# Nanobody variants against a Halonotius glutaredoxin related protein

The site on this glutaredoxin related protein from Halonotius posed a mixed chemical problem: an exposed strand edge offered backbone hydrogen bonds, while the neighbouring helix and loop set small nonpolar patches among acidic side chains. A binder had to cover this surface without leaving buried polar groups unpaired. None of these nanobodies was made or assayed, and all structures and binding effects are predictions.

Target sequence: MSEPVDITVYSREDCHLCAVALSRIDEGSEETGVAVDVTEIEIDDDPELEAEYGDSVPVVFIEGDREFDYTVDTDELAQTLESAG

Starting nanobody: DVQLVESGGGLVQAGGSLRLSCAASGFTISDYITYWGRQAPGKGREWVSGIFRSGLVRAYASSVKGRFTISRDNAKNTLYLQMNNLKPEDTALYYCARPGDDLFTGPIGEDDHWGQGTQVTVSS

Predicted starting complex, target first:
């Protein structure tokens, strides 16, 4: 009985790859049975976040560690969730 | 016929709490991603929180993370949003929604199914 894994996704408005990343996070959680809480942060109105992540979105942090830029590999995600859960 | 009916809104002082309910009919709520959105006067719709089909993944806009909790009761076919530590900027019409035809095309899609909404007003 563990706490949900915390994932932060830096995203943009109208971002297809961001939607794919969320779908893959859902798939990984379902495959592993590991619960996940996602915080989605839109960078569009934050110049500091735009400078940091603008060329890399979606950027996915898992338990505070940067794990993915652009695409989420479902196999790597599942392994990370199992380790963190 | 797909139908979503929101309830639980009202007038509340800043720092207060409300719990919204969304009764779904015409579909099984656990078969879809479902979400809460909100629309403040004169503004566009803002995605707030979603829960994925398995119920294992819950997502939040950063503006509400830590204050709002999404949940659902599959037996009652009902989606919930527990809102704590409310702020005047949370004032909006809150609605629940389901993606059209199982396609997730972004936080809020044109062909999503949504309810009429329930008004939440937070006074300072």
């Amino acid at each position: 009985m563990s706490e949900p894994v915390d994932i932060t996704v830096y995203s943009r408005e109208d971002c297809h790859l961001c939607a794919v990343a969320l779908s893959r996070i859902d798939e990984g959680s379902e495959e592993t049975g590991v619960a996940v809480d996602v915080t989605e942060i839109e960078i569009d109105d934050d110049p500091e976040l735009e400078a940091e992540y603008g060329d890399s979105v979606p950027v996915v942090f898992i338990e505070g560690d940067r794990e993915f830029d652009y695409t989420v590999d479902t196999d790597e995600l599942a392994q990370t969730l199992e380790s963190a859960g | 016929d797909v139908q979503l009916v929101e309830s639980g809104g009202g007038l509340v002082q800043a720092g207060g709490s409300l719990r919204l309910s969304c009764a779904a009919s015409g579909f099984t709520i656990s078969d879809y991603i479902t979400y809460w959105g909100r629309q403040a006067p004169g503004k566009g719709r803002e995605w707030v929180s979603g829960i994925f089909r398995s119920g294992l993944v819950r997502a939040y806009a950063s503006s509400v993370k830590g204050r709002f909790t999404i949940s659902r009761d599959n037996a009652k076919n009902t989606l919930y949003l527990q809102m704590n530590n409310l702020k005047p900027e949370d004032t909006a019409l809150y609605y629940c929604a389901r993606p059209g035809d199982d396609l997730f095309t972004g936080p809020i899609g044109e062909d999503d199914h949504w309810g009429q909404g329930t008004q939440v007003t937070v006074s300072s």

Numbering runs sequentially along each chain, without an antibody scheme. In the starting model, binder Leu56 and Arg58 in CDR2 and framework Tyr60 paired their backbones with the target strand at Val36, Val38 and Glu40. Binder Phe52, Arg53, Ser54, Val57 and Phe104 met the target helix. Each design altered the baseline, meaning the best nanobody up to that point.

1. The change p.Pro107Arg replaced a CDR3 proline that had no stable contact with the target. Predicted affinity was higher, and this design became the baseline. Arg107 only grazed target Arg12 and Glu13, so relief of proline's backbone constraint may have mattered more than the new contacts.

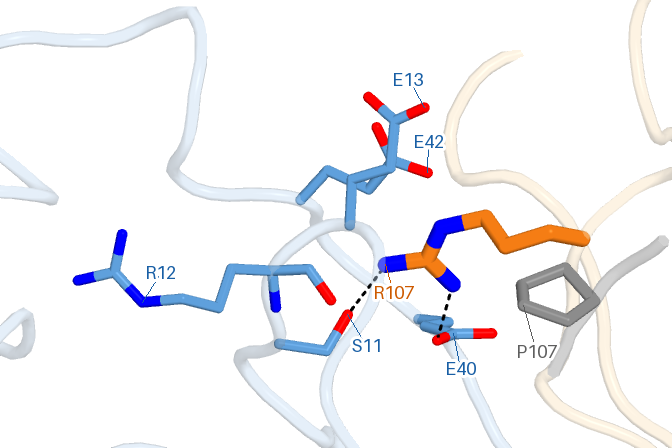
The change p.Pro107Arg, with the old side chain in gray, the new one in orange, and target residues including Arg12 and Glu13 in blue. Each close-up shows one of several predicted models, with close polar atoms joined by dashes; the discussion ignores those that don't recur across predictions.

2. In p.Phe52Ile/p.Arg107Ser, CDR2 gave up a ring lying against target Leu22 and Asp26, and CDR3 the arginine near target Arg12 and Glu13. The pair scored far below the baseline. No reliable binding geometry emerged, and the effects of the two changes could not be separated.

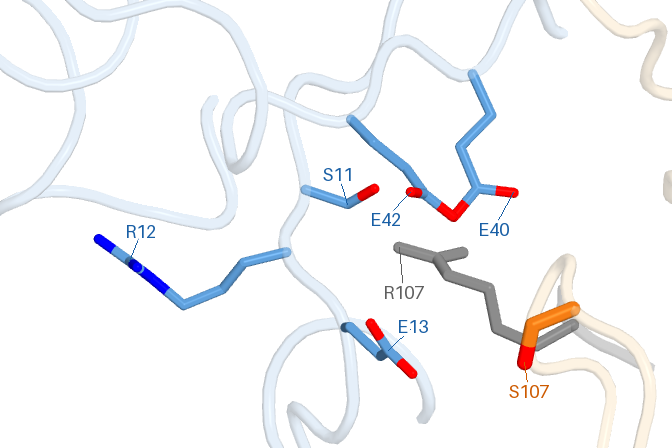
The change p.Arg107Ser, superimposed on the earlier pose, near target Arg12, Glu13 and Glu42.

3. The design p.Leu56Gly/p.Thr105Ser shortened two side chains. Leu56 had rested on target Gly33 and Ala35, while Thr105 in CDR3 had brushed target Ala19 and Glu40. By the model, binding was much less likely. The nanobody could not be placed with confidence, possibly because nonpolar cover over the target loop was lost.

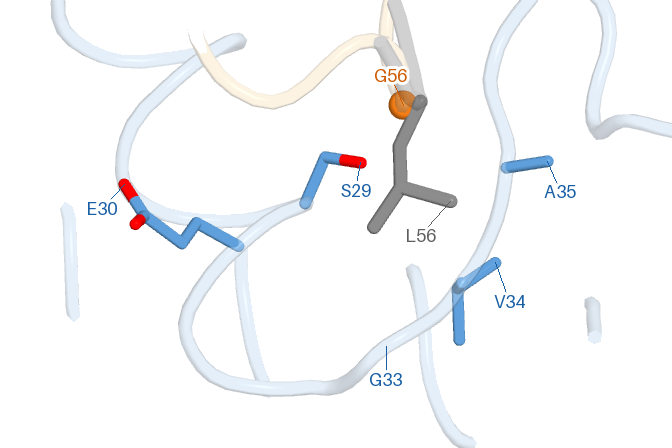
The change p.Leu56Gly, overlaid on the earlier pose, beside target Gly33, Val34 and Ala35.

4. With p.Leu56Tyr/p.Arg58Glu, a ring replaced the leucine at target Gly33 and Ala35, and an acid replaced the arginine that formed a salt bridge with target Asp37. This was predicted to be strongly deleterious, and the pose was uncertain. Repulsion from target Asp37 and a poorly fitting ring were both plausible causes.

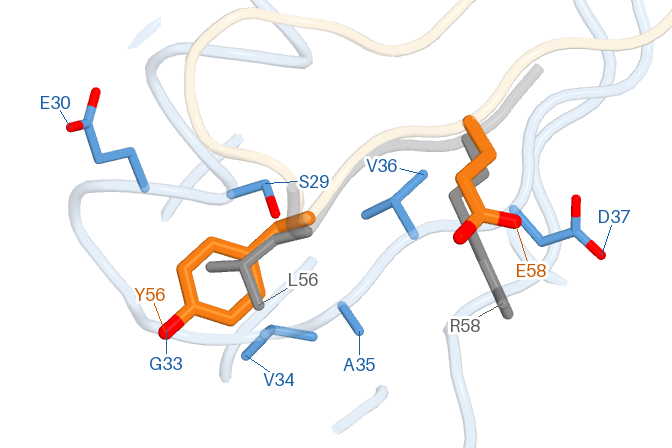
The changes p.Leu56Tyr/p.Arg58Glu with target Gly33, Ala35, Val36 and Asp37.

5. The pair p.Arg58Asn/p.Phe104Ile altered the partner of target Asp37 and a CDR3 ring in light contact with target Ala19. It was inferior by the score. Asn58 kept the backbone hydrogen bonds to target Val36 and Val38 but made no salt bridge, and Ile104 skimmed target Ala19 and Ser23. Loss of positive charge may have contributed, although neither change was isolated.

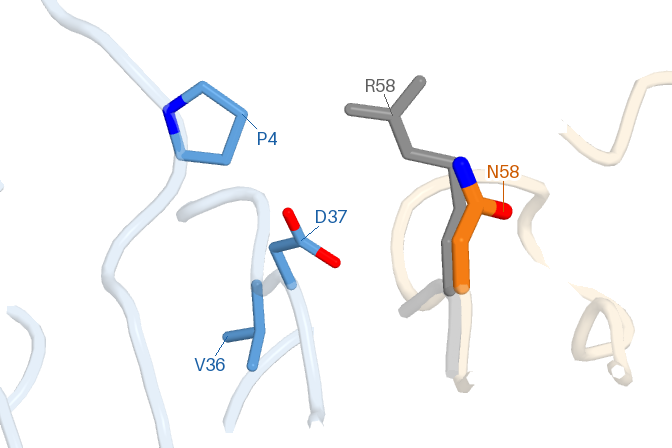
The change p.Arg58Asn beside target Pro4, Val36 and Asp37.

6. In p.Ser54Thr/p.Arg58Lys, the serine against target Glu30 gained a methyl group, and the arginine paired with target Asp37 became another basic residue. The combination was predicted to be neutral and was not retained. Thr54 still met target Glu30, while Lys58 preserved the backbone bonds without the salt bridge. A nearby positive charge may therefore have sufficed, unless the threonine offset a loss.

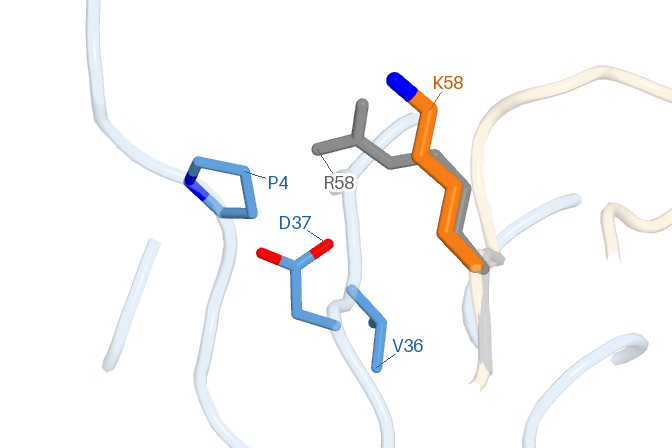
The change p.Arg58Lys near target Pro4, Val36 and Asp37.

7. On its own, p.Arg58Ile put a branched hydrocarbon where arginine had engaged target Asp37 and the backbone of target Val36 and Val38. Predicted affinity was lower. The backbone bonds survived and the salt bridge did not, suggesting that a basic side chain added something beyond strand pairing on this acidic surface.

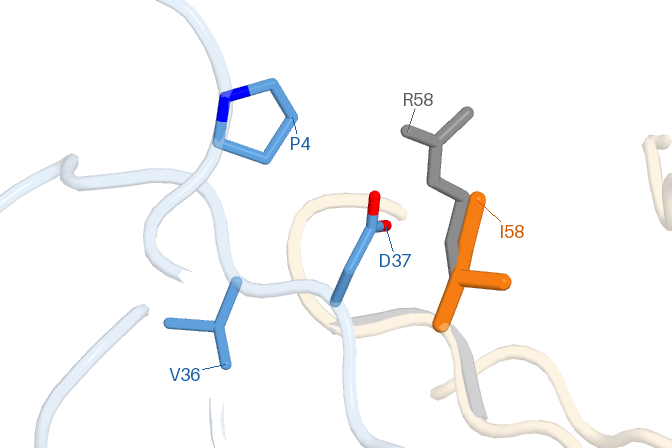
The change p.Arg58Ile with target Pro4, Val36 and Asp37.

8. The design p.Leu56Arg/p.Val57Met changed the leucine on target Gly33 and Ala35 and a valine that lightly touched target Ile25, Asp26, Ser29, Val36 and Val38. It scored about level with the baseline, which stayed in place. Arg56 kept the strand bond, lay against target Gly33 and hydrogen bonded to that residue's backbone. Met57 settled against target Leu22, Ile25, Asp26 and Val38. Both flexible chains seemed to be accommodated, without net benefit.

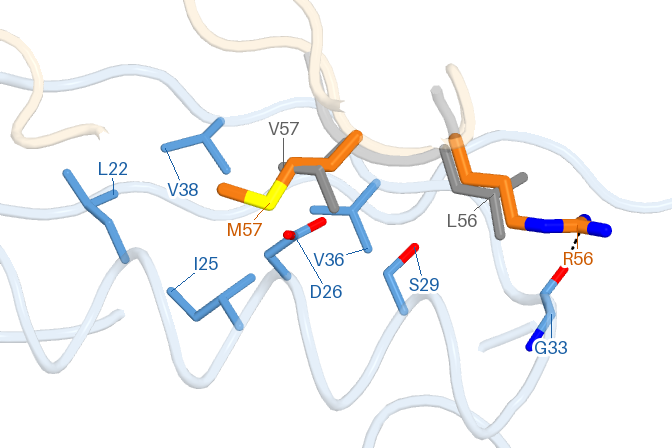
The changes p.Leu56Arg/p.Val57Met among target Leu22, Ile25, Asp26, Gly33 and Val38.

9. The change p.Arg107Phe exchanged the charge at the edge of target Arg12 and Glu13 for an aromatic ring. Predicted affinity was essentially unchanged, so Arg107 remained. Phe107 made fuller contact with target Arg12, Glu13 and Glu42, and the tie suggested that this position did not require a positive charge.

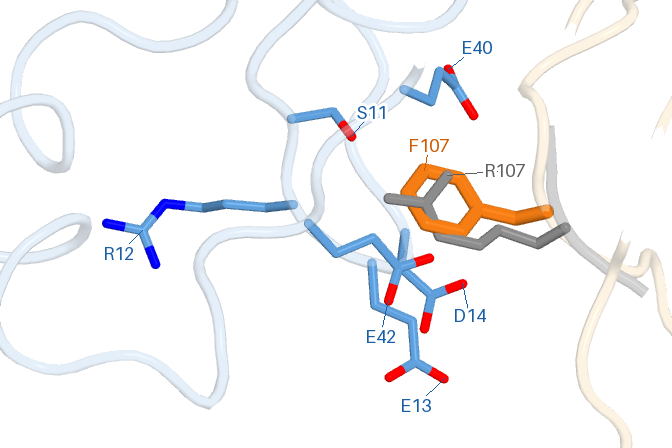
The change p.Arg107Phe beside target Arg12, Glu13 and Glu42.

10. With p.Val57Ile, one carbon was added to a side chain loosely touching the target helix at Ile25, Asp26 and Ser29 and its strand at Val36 and Val38. The design scored far below the baseline and had no dependable pose. Because the longer methionine had been tolerated in design 8, the difficulty may have been extra bulk on a rigid, beta-branched side chain.

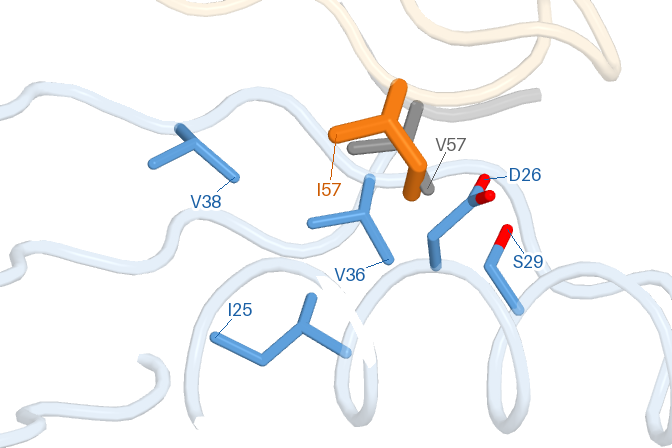
The change p.Val57Ile among target Ile25, Asp26, Ser29, Val36 and Val38.

11. Made alone, p.Leu56Gly removed the side chain covering target Gly33 and Ala35 from a residue whose backbone bonded to target Val36. Predicted affinity was much lower, and no convincing complex formed in the model. Glycine probably sacrificed packing and loosened the pairing strand. This change was enough to account for design 3, leaving the effect of Ser105 unknown.

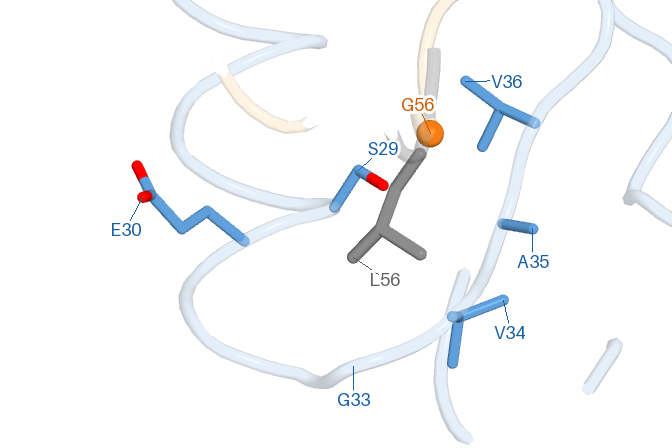
The change p.Leu56Gly with target Gly33, Ala35 and Val36.

12. The change p.Phe52Pro replaced the ring resting on target Leu22 and Asp26. It was far inferior by the score, with no trustworthy placement of the nanobody. Proline lacks an amide hydrogen and restricts the backbone, so it may have distorted CDR2 ahead of the segment that paired with the target.

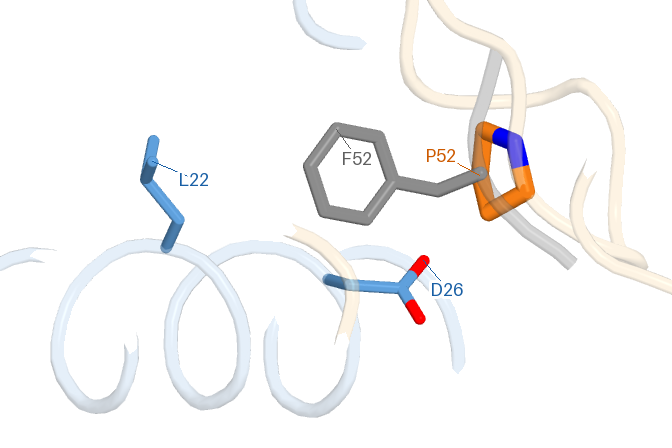
The change p.Phe52Pro beside target Leu22 and Asp26.

13. In p.Pro99Ala, alanine replaced a CDR3 proline with no persistent target contact. The change was predicted to be beneficial and was carried forward. Ala99 made no lasting contact either, and binder Ala59 lost its packing against target Val38. The contacts did not explain the gain, though a more suitable CDR3 conformation was possible.

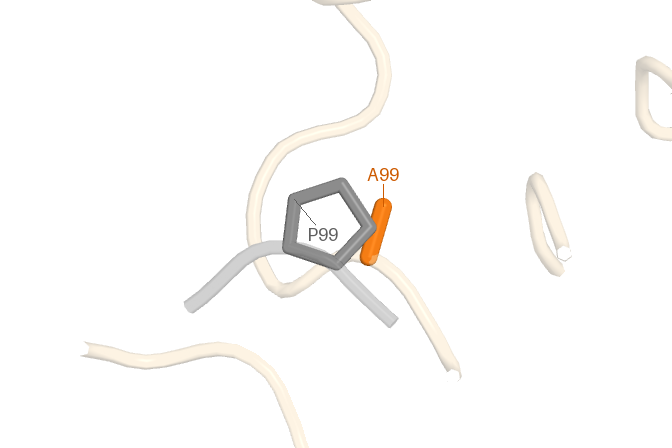
The change p.Pro99Ala, with no target residue near enough to be drawn.

14. The pair p.Phe52Ser/p.Arg107Ser trimmed two residues that, in the new baseline, leaned on target Asp26 and Asp14, respectively. It scored above that baseline and replaced it. Ser52 only brushed target Asp26 and Ser107 had no stable contact, but binder Ala59 regained target Val38 and binder Phe104 now lay against target Asp26. A small polar residue at 52 may have let its neighbours settle. Design 2 had also carried Ser107, but it differed at both 52 and 99, so no single change could take the credit.

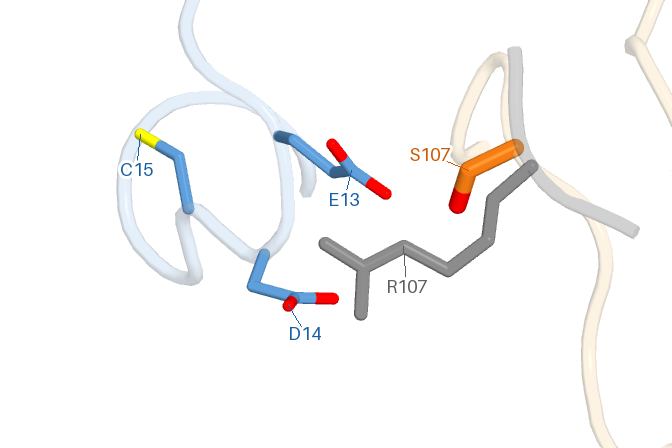
The change p.Arg107Ser near target Glu13, Asp14 and Cys15.

15. The design p.Ile33Thr/p.Arg58Leu changed a CDR1 residue in marginal contact with target Asp26, together with the arginine bridging to target Asp37. It was much less likely to bind, by the model, and its pose was unresolved. Losing the charge at 58 fitted the earlier pattern, although Thr33 could have added to the penalty.

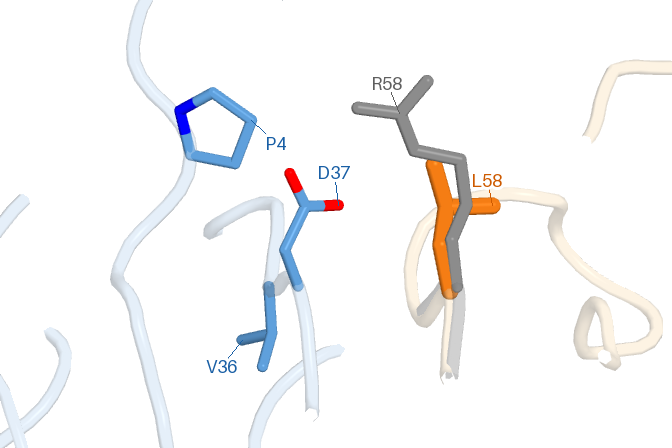
The change p.Arg58Leu, superimposed on the earlier pose, with target Pro4, Val36 and Asp37.

16. With p.Thr105His, an imidazole ring replaced the threonine seated against target Ala19. Predicted affinity fell sharply. His105 made only glancing contact with target Ala19 and Leu22, suggesting that the ring could not reproduce the compact threonine's fit on the helix.

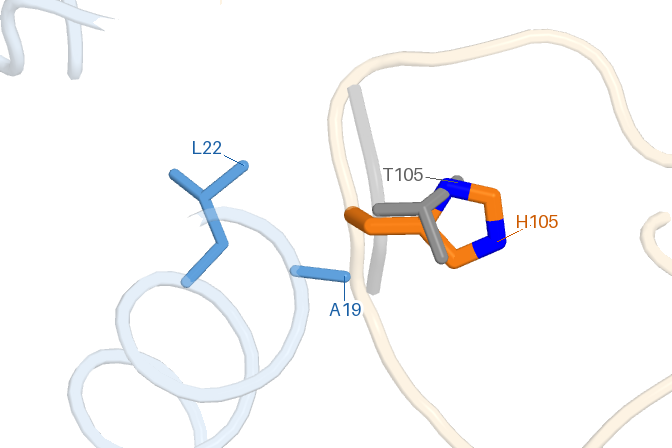
The change p.Thr105His beside target Ala19 and Leu22.

17. The change p.Leu56Phe enlarged the nonpolar side chain over target Gly33 and Ala35. It was predicted to be strongly deleterious. Phe56 retained both contacts and the backbone bond to target Val36, so these offered no explanation. A rigid ring may have suited the loop poorly, consistent with the tyrosine in design 4.

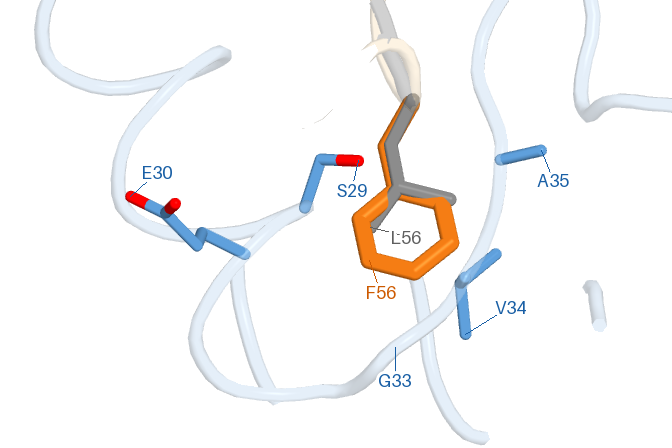
The change p.Leu56Phe near target Gly33, Val34 and Ala35.

18. In p.Leu103Tyr, a phenol ring replaced a CDR3 leucine that just reached target Ser23. The design scored far below the baseline. Tyr103 pressed more closely on target Ser23, but binder Thr105 lost its packing against target Ala19. The larger residue may have shifted CDR3 at the expense of a more useful contact.

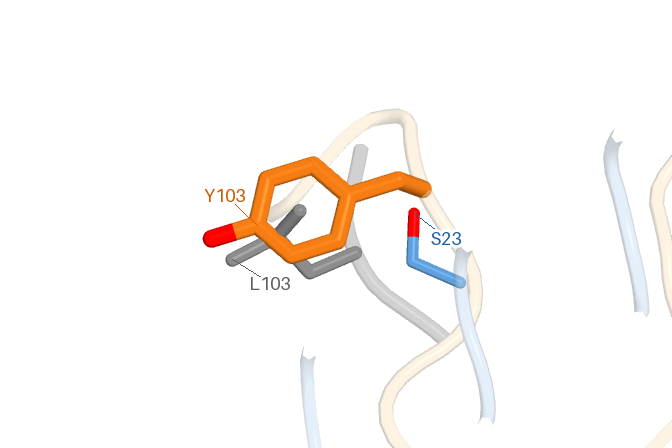
The change p.Leu103Tyr beside target Ser23.

Design 14 was the best overall. It carried p.Phe52Ser/p.Pro99Ala/p.Pro107Ser relative to the starting nanobody and scored far above it, although confidence in its predicted interface was only moderate.

Final nanobody: DVQLVESGGGLVQAGGSLRLSCAASGFTISDYITYWGRQAPGKGREWVSGISRSGLVRAYASSVKGRFTISRDNAKNTLYLQMNNLKPEDTALYYCARAGDDLFTGSIGEDDHWGQGTQVTVSS

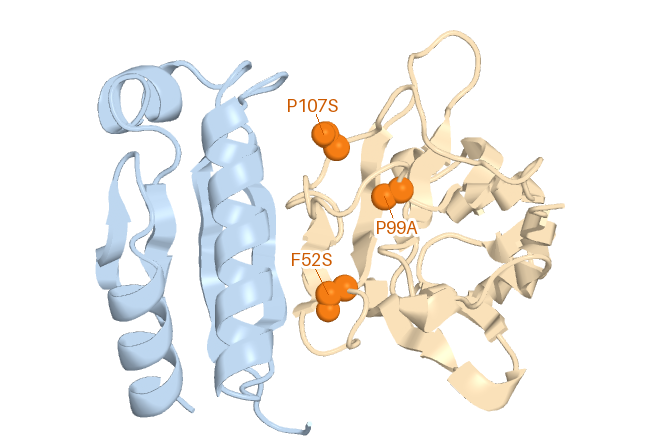
The whole final complex, with the target in pale blue, the binder in pale orange and the side chains that differ from the start as orange spheres.

The predictions favored a binder that paired with the target's exposed strand. In the final model, the backbones of binder Leu56, Arg58, Tyr60 and Ser62 bonded along target Val36, Val38 and Glu40. Binder Ala59, Ser62 and Lys65 added contacts with target Val38, Ile41 and Thr39, respectively. On the helix, binder Phe104 made a backbone hydrogen bond to target Ser23 and covered target Asp26, while binder Thr105 met target Ala19. Binder positions 59, 60, 62 and 65 were never varied, so their side-chain preferences remained open.

Among binder side chains, the predictions favored leucine at 56, valine at 57, a positive charge at 58 facing target Asp37, leucine at 103 and compact threonine at 105. Arg56, Met57 and Lys58 were tolerated, each within a paired change. Replacing the CDR3 prolines at 99 and 107 helped despite little direct contact, and serines at 52 and 107 were favored as a pair. The choices to avoid, by the model, were glycine or an aromatic ring at 56, isoleucine at 57, uncharged or acidic residues at 58, proline and possibly isoleucine at 52, tyrosine at 103 and histidine at 105.